Scientist: How does a binder cover a helical surface where greasy side chains lie beside polar groups that need partners? The target is an ArsR family transcriptional regulator from Pseudomonadota.

Target sequence: MQRHADEAVSVLKALGSSNRLMLVCQLLDGERAVGELAEALGLAQSVVSQHLSLLRRDGLVTGRRDGQSIYYAISDDRVHALMARLFELYCTDD

Starting minibinder: SKLSKEEILIGFEFIIGVFVNPKNAKLVLPALKEFQEAIEKYGDDEEEIIKVLKSIIDKFEKNIDPSDENGQKMIKALYKLLEKIQ

The predicted pose of the binder on its target:
């Protein structure tokens, strides 16, 4: 546990922002629209969009337009696996 | 403790990030700010950080709707985090 948790925490620290960490967390169950993310995190949509642009530039998320909304999802399998590992460590009943 | 204060904070932020939703955000997001401030104020004083975390968990138990599945999972995950600190 400690070796894997340390690695995952180090990668998450490299995200450089609590907001970016929480945005990636919100995407674990699938894609979400910018408005949904902003509402869940109590942030202005412009702030969410700025963080998502940085995550997209780094290859961590991808955007999909559907009508008037843009939906974001985790696009890096290694990031998804690390976040899923953190979910097992902190968020399951085990 | 097996966890540094940074690891504790990131674990807390992760749990909030996974389970926060519009139903619980008004309660949960102020508590996130409270915990962030406690980590800054108390530094490596684990006893004080544990007291703050327990206080937040108690507040969530009393106020998060029992039908809010994600809110209830958040509470369980916070207890697990508390166990890891102690």
């Amino acid at each position: 546990m400690q070796r894997h948790a340390d690695e995952a925490v180090s990668v998450l620290k490299a995200l450089g922002s609590s907001n970016r960490l929480m945005l990636v967390c919100q995407l674990l169950d699938g894609e979400r629209a910018v408005g949904e993310l902003a509402e869940a995190l109590g942030l202005a949509q412009s702030v969410v969009s700025q963080h998502l642009s940085l995550l997209r530039r780094d290859g961590l998320v991808t955007g999909r337009r559907d009508g008037q909304s843009i939906y974001y999802a985790i696009s890096d399998d290694r990031v998804h696996a690390l976040m899923a590992r953190l979910f097992e460590l902190y968020c399951t009943d085990d | 403790s097996k966890l540094s204060k940074e690891e504790i904070l990131i674990g807390f932020e992760f749990i909030i990030g996974v389970f926060v939703n519009p139903k619980n955000a008004k309660l949960v997001l102020p508590a996130l700010k409270e915990f962030q401030e406690a980590i800054e104020k108390y530094g490596d004083d684990e006893e004080e950080i544990i007291k703050v975390l327990k206080s937040i968990i108690d507040k969530f138990e009393k106020n998060i709707d029992p039908s809010d599945e994600n809110g209830q999972k958040m509470i369980k995950a916070l207890y697990k985090l508390l166990e890891k600190i102690q």

Colleague: All structures and binding changes here are computed predictions, not measurements. Each trial alters the reference, the best design so far, and a substitution carries forward only if it improves on it.

Scientist: Where does Lys80→Trp stand against the reference?

Colleague: Far behind in predicted binding. On binder helix 4, lysine hydrogen-bonds to the backbone of target Leu89 and Thr92. With tryptophan, the binder cannot be placed reliably. A flexible amine probably reaches those carbonyls as a bulky ring cannot.

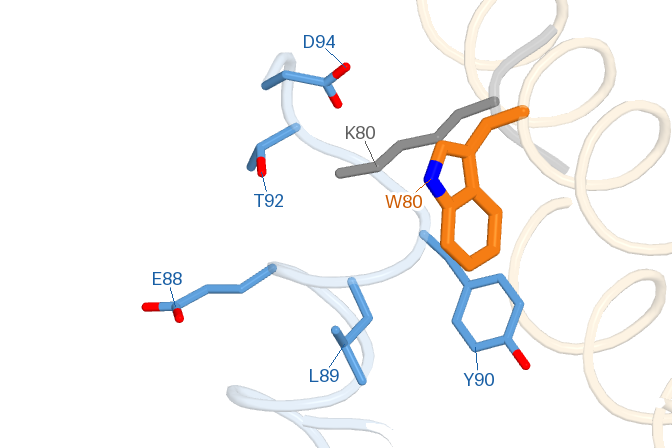
Lys80→Trp, with the old side chain gray, the new one orange, and target residues including Leu89 and Thr92 blue. Here and below, any dashes link polar atoms that lie close in one sampled model; the discussion ignores those that don't recur across predictions.

Scientist: Does Phe14→Trp reduce affinity?

Colleague: Yes, predicted affinity falls sharply. This helix 1 phenylalanine nestles among target Cys25, Leu28, Met83, Leu86, Phe87, Tyr90 and Cys91. The variant has no dependable binding arrangement, suggesting that this hydrophobic pocket cannot take the larger ring.

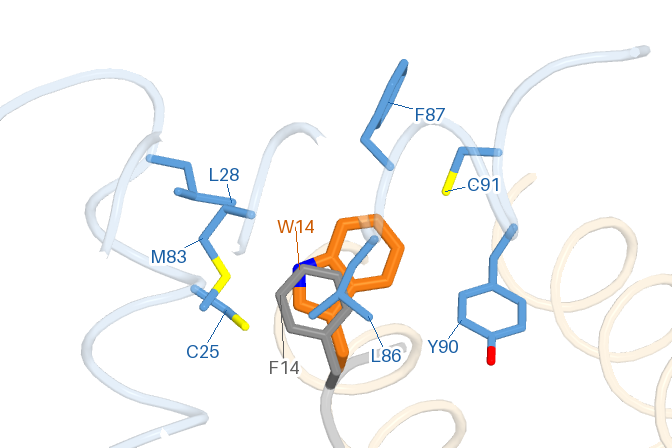
Phe14→Trp amid target Cys25, Met83, Phe87 and Tyr90.

Scientist: Is Val20→Leu a gain-of-binding variant?

Colleague: No, it is predicted to be neutral. This loop residue keeps its backbone hydrogen bond to target Gln26, and leucine also reaches target Ala40 and Leu41, without evident benefit.

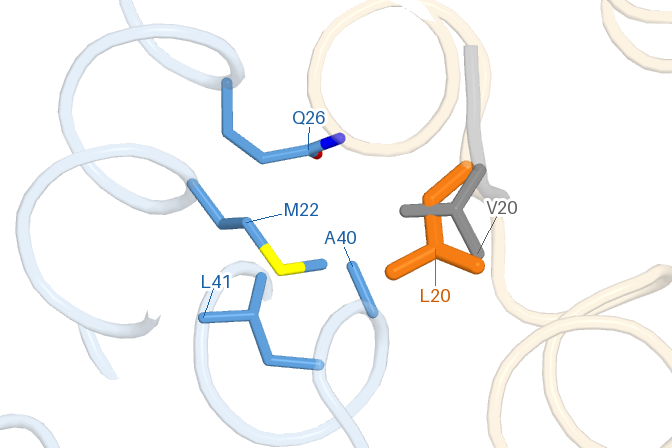
Val20→Leu near target Gln26, Ala40 and Leu41.

Scientist: Does Gly11→His do anything to binding?

Colleague: Not really, as modelled. In helix 1, glycine only grazes target Tyr90, while histidine hydrogen-bonds to it and lies against both it and Leu86. Other contacts come and go, perhaps offsetting that gain.

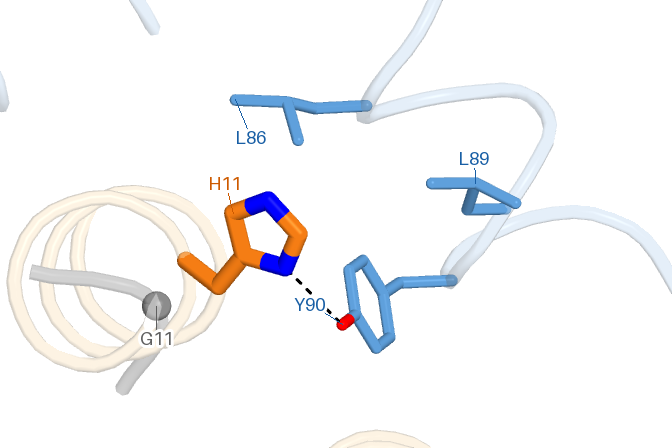
Gly11→His beside target Leu86, Leu89 and Tyr90.

Scientist: Rate Lys84→Val as positive, negative or null for affinity.

Colleague: Negative, the prediction says. The helix 4 lysine rests against target Met1, whereas valine, probably too short, finds no consistent partner. Binder Phe14 also loses contact with target Tyr90.

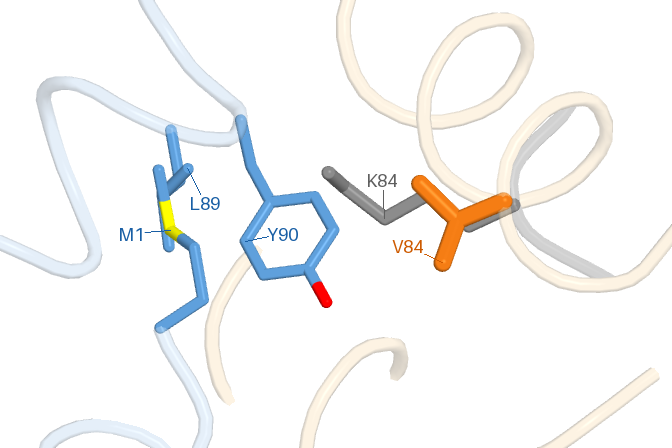
Lys84→Val with target Met1, Leu89 and Tyr90.

Scientist: How does Val18→Trp compare with the reference?

Colleague: It falls behind in computed binding. Valine, on helix 1, sits against target Cys25 and Phe87. Tryptophan may be hard to accommodate, but its placement is too uncertain to tell.

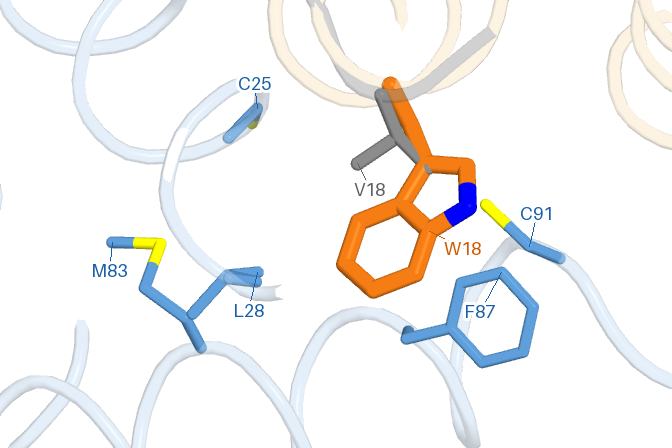
Val18→Trp near target Cys25, Leu28 and Phe87.

Scientist: Does Pro22→Gly lower affinity?

Colleague: No, predicted affinity seems steady. The loop proline leans on target Glu39, while glycine merely brushes Glu39 and Ala40, so the ring's contact appears dispensable.

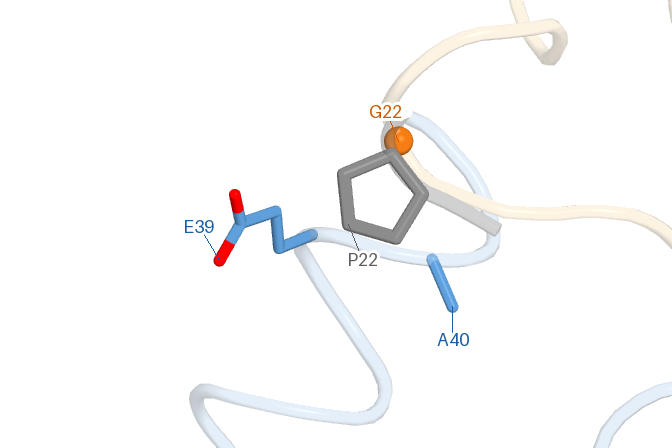
Pro22→Gly beside target Glu39 and Ala40.

Scientist: Should Pro22→His count as a gain?

Colleague: No, modelled binding is about the same. Histidine retains the contact with target Glu39, with some packing rearranged elsewhere. This loop position seems tolerant of quite different side chains.

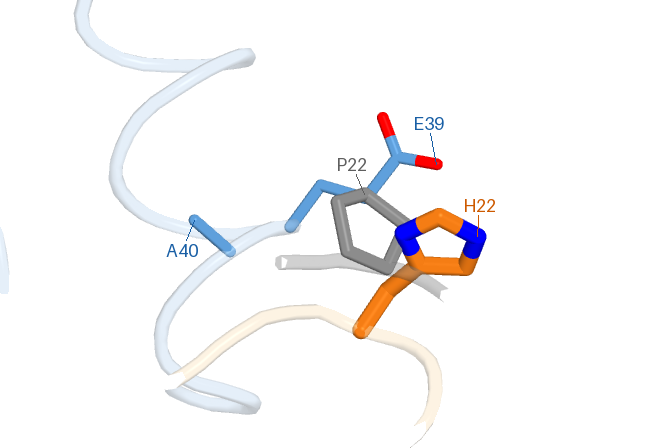
Pro22→His beside target Glu39 and Ala40.

Scientist: Does Ile10→Gln affect binding at all?

Colleague: Not appreciably, by prediction. Isoleucine on helix 1 touches target Val9, Leu12 and Lys13, and polar glutamine keeps only Val9. That hydrophobic packing apparently contributes little.

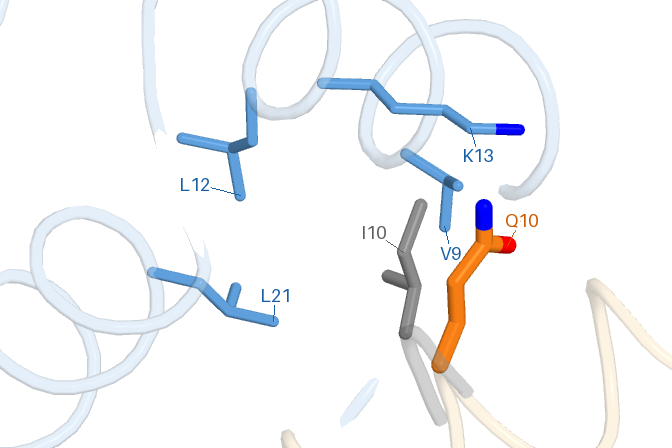
Ile10→Gln with target Val9, Leu12 and Lys13.

Scientist: Is Gln36→Glu positive, negative or null?

Colleague: Most likely null for predicted affinity. On helix 2, glutamate turns a glancing contact with target Ser18 into a hydrogen bond. The cost of stripping water from its charge may cancel the benefit.

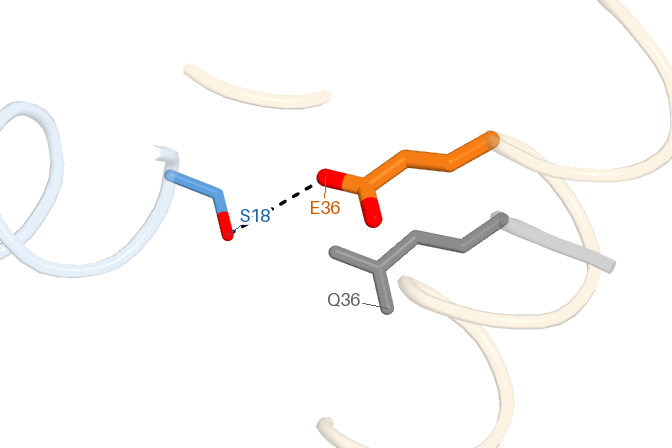
Gln36→Glu next to target Ser18.

Scientist: Where does Glu7→Val stand?

Colleague: Far behind the reference in predicted binding. This helix 1 glutamate lies near target Asp6, so removing its charge might be expected to ease repulsion. Yet the variant has no trustworthy docking, and the contacts don't explain why.

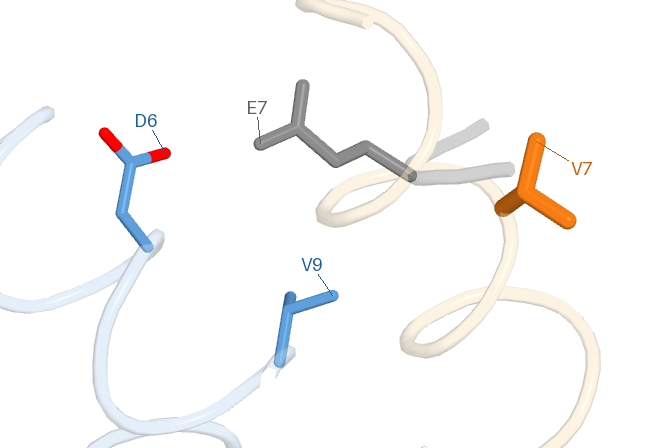
Glu7→Val, laid onto the earlier design's pose, near target Asp6 and Val9.

Scientist: Does Phe19→Tyr reduce affinity?

Colleague: No, predicted affinity increases, making this the new reference. On helix 1, phenylalanine contacts target Phe87 and Cys91. Tyrosine keeps only Cys91, while binder Leu29 picks up target Met22. The hydroxyl might suit a partly exposed edge, but no new hydrogen bond to the target accounts for the gain.

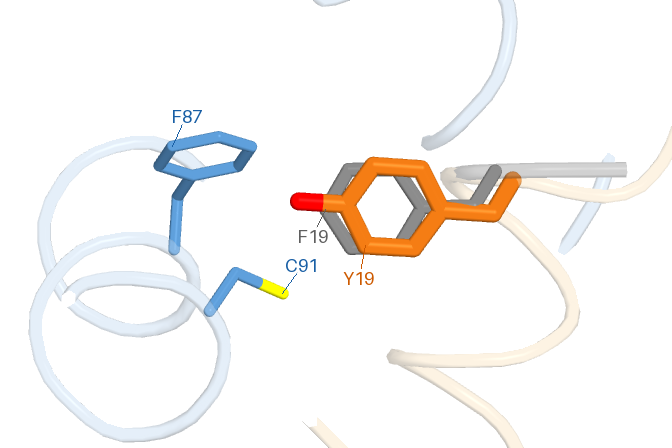
Phe19→Tyr beside target Phe87 and Cys91.

Scientist: Does Gly17→Ala gain binding?

Colleague: No, it is predicted to lose a great deal. The backbone hydrogen bond from helix 1 to target Gln26 survives, and the new methyl meets target Met22 and Cys25, but binder Val18 loses Cys25. Even a methyl may wedge the helices apart.

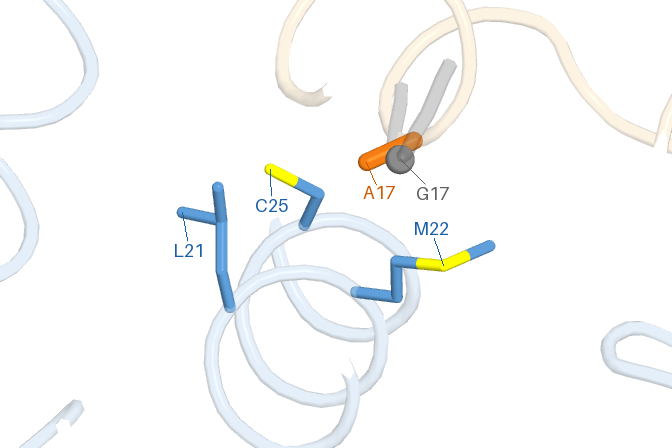
Gly17→Ala facing target Leu21, Met22 and Cys25.

Scientist: Does Gly17→Trp change binding?

Colleague: Yes, it greatly weakens modelled binding. Tryptophan keeps the backbone bond and spreads over target Ser18, Leu21, Met22 and Cys25, but binder Leu29 and Leu32 both lose Met22. Both replacements suggest that glycine permits a close fit worth more than the added contacts.

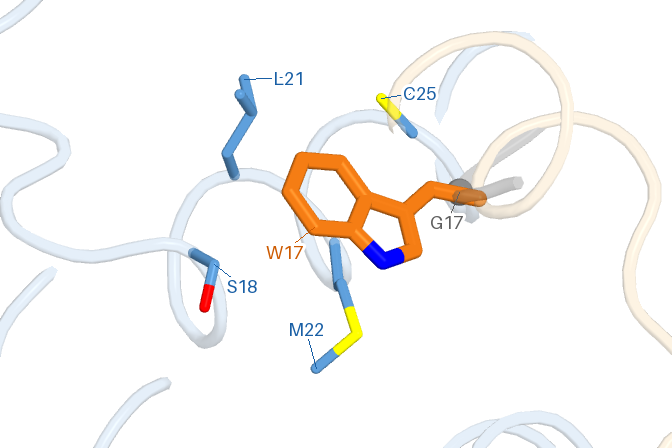
Gly17→Trp facing target Ser18, Leu21, Met22 and Cys25.

Scientist: How would you rate Ala77→Leu for affinity?

Colleague: Negative, as computed. In the reference, this helix 4 alanine skims target Tyr90 and Cys91. Leucine settles against Cys91, and binder Lys84 gains a hydrogen bond to the backbone of target Leu89. These additions leave the loss unexplained.

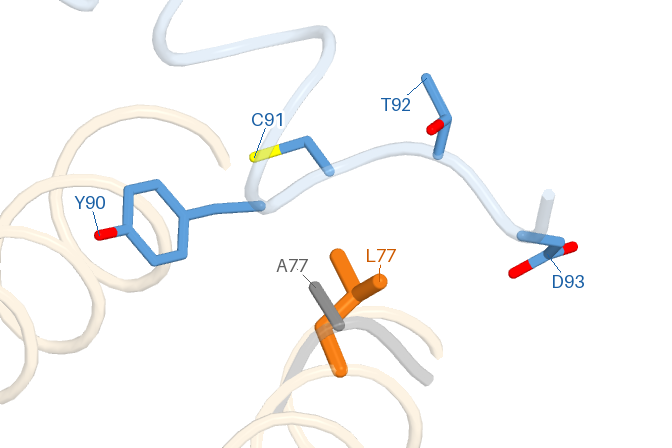
Ala77→Leu near target Tyr90, Cys91 and Thr92.

Scientist: Where does Leu29→Asn fall relative to the reference?

Colleague: Ahead in predicted binding, so it carries forward alongside Tyr19. On helix 2, leucine's packing against target Met22 and Leu41 gives way to a hydrogen bond with the Leu41 backbone. The amide plausibly satisfies a carbonyl exposed at the end of a target helix.

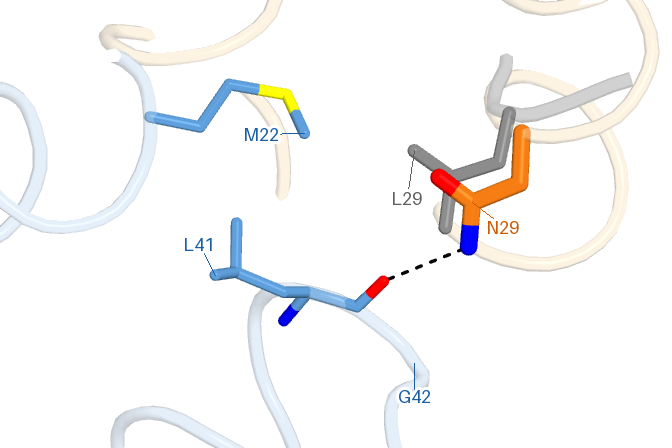
Leu29→Asn with target Met22, Leu41 and Gly42.

Scientist: Does Val18→Tyr cost affinity?

Colleague: No, predicted affinity holds level. Tyrosine keeps target Phe87 and trades Cys25 and Cys91 for Leu28 and Asp29, hydrogen-bonding to the latter, while binder Phe14 loses target Tyr90. That polar bond may explain why tyrosine is tolerated where tryptophan, on an earlier reference, is not.

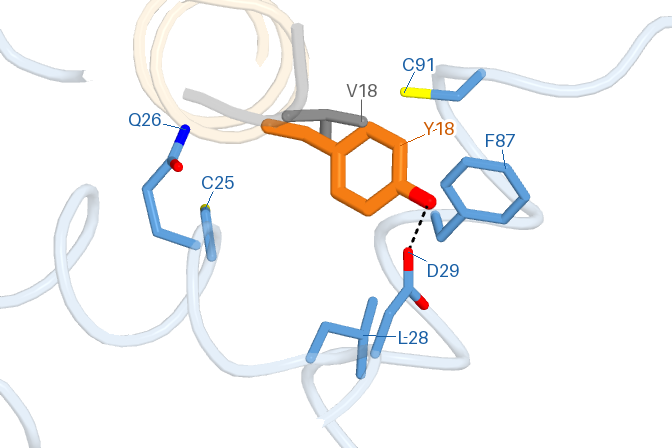
Val18→Tyr among target Cys25, Leu28, Asp29 and Phe87.

Scientist: Which design is best overall?

Colleague: Phe19→Tyr + Leu29→Asn, which is predicted to bind far better than the start, with a confidently modelled interface.

Its sequence: SKLSKEEILIGFEFIIGVYVNPKNAKLVNPALKEFQEAIEKYGDDEEEIIKVLKSIIDKFEKNIDPSDENGQKMIKALYKLLEKIQ

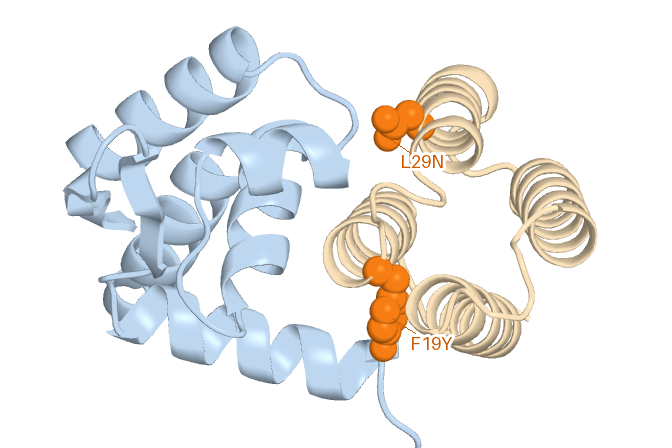
The final complex, with the target pale blue, the binder pale orange, and binder Tyr19 and Asn29 as orange spheres.

Scientist: What does this target want from a binder?

Colleague: The predictions favor a closely fitted hydrophobic center on helix 1. Binder Phe14 fills the pocket around target Met83 and Phe87, Val18 sits alongside, and Gly17 leaves room for close approach. Binder Ile15 and Leu81 cover target Tyr90, and binder Ile16 and Leu32 cover target Met22, though these positions are untested.

Around that center, they favor polar partners for the target's backbone, with binder Asn29 reaching Leu41 and binder Lys80 reaching Thr92. The binder's own backbone at Gly17 and Val20 bonds to target Gln26. They also prefer tyrosine at binder position 19, and keeping Glu7 and Lys84.

On the binder, they argue against tryptophan at 14, 18 or 80, leucine at 77, and adding a side chain at 17. Positions 10, 11, 20, 22 and 36 tolerate the substitutions tried, but extra contacts alone do not ensure stronger predicted binding.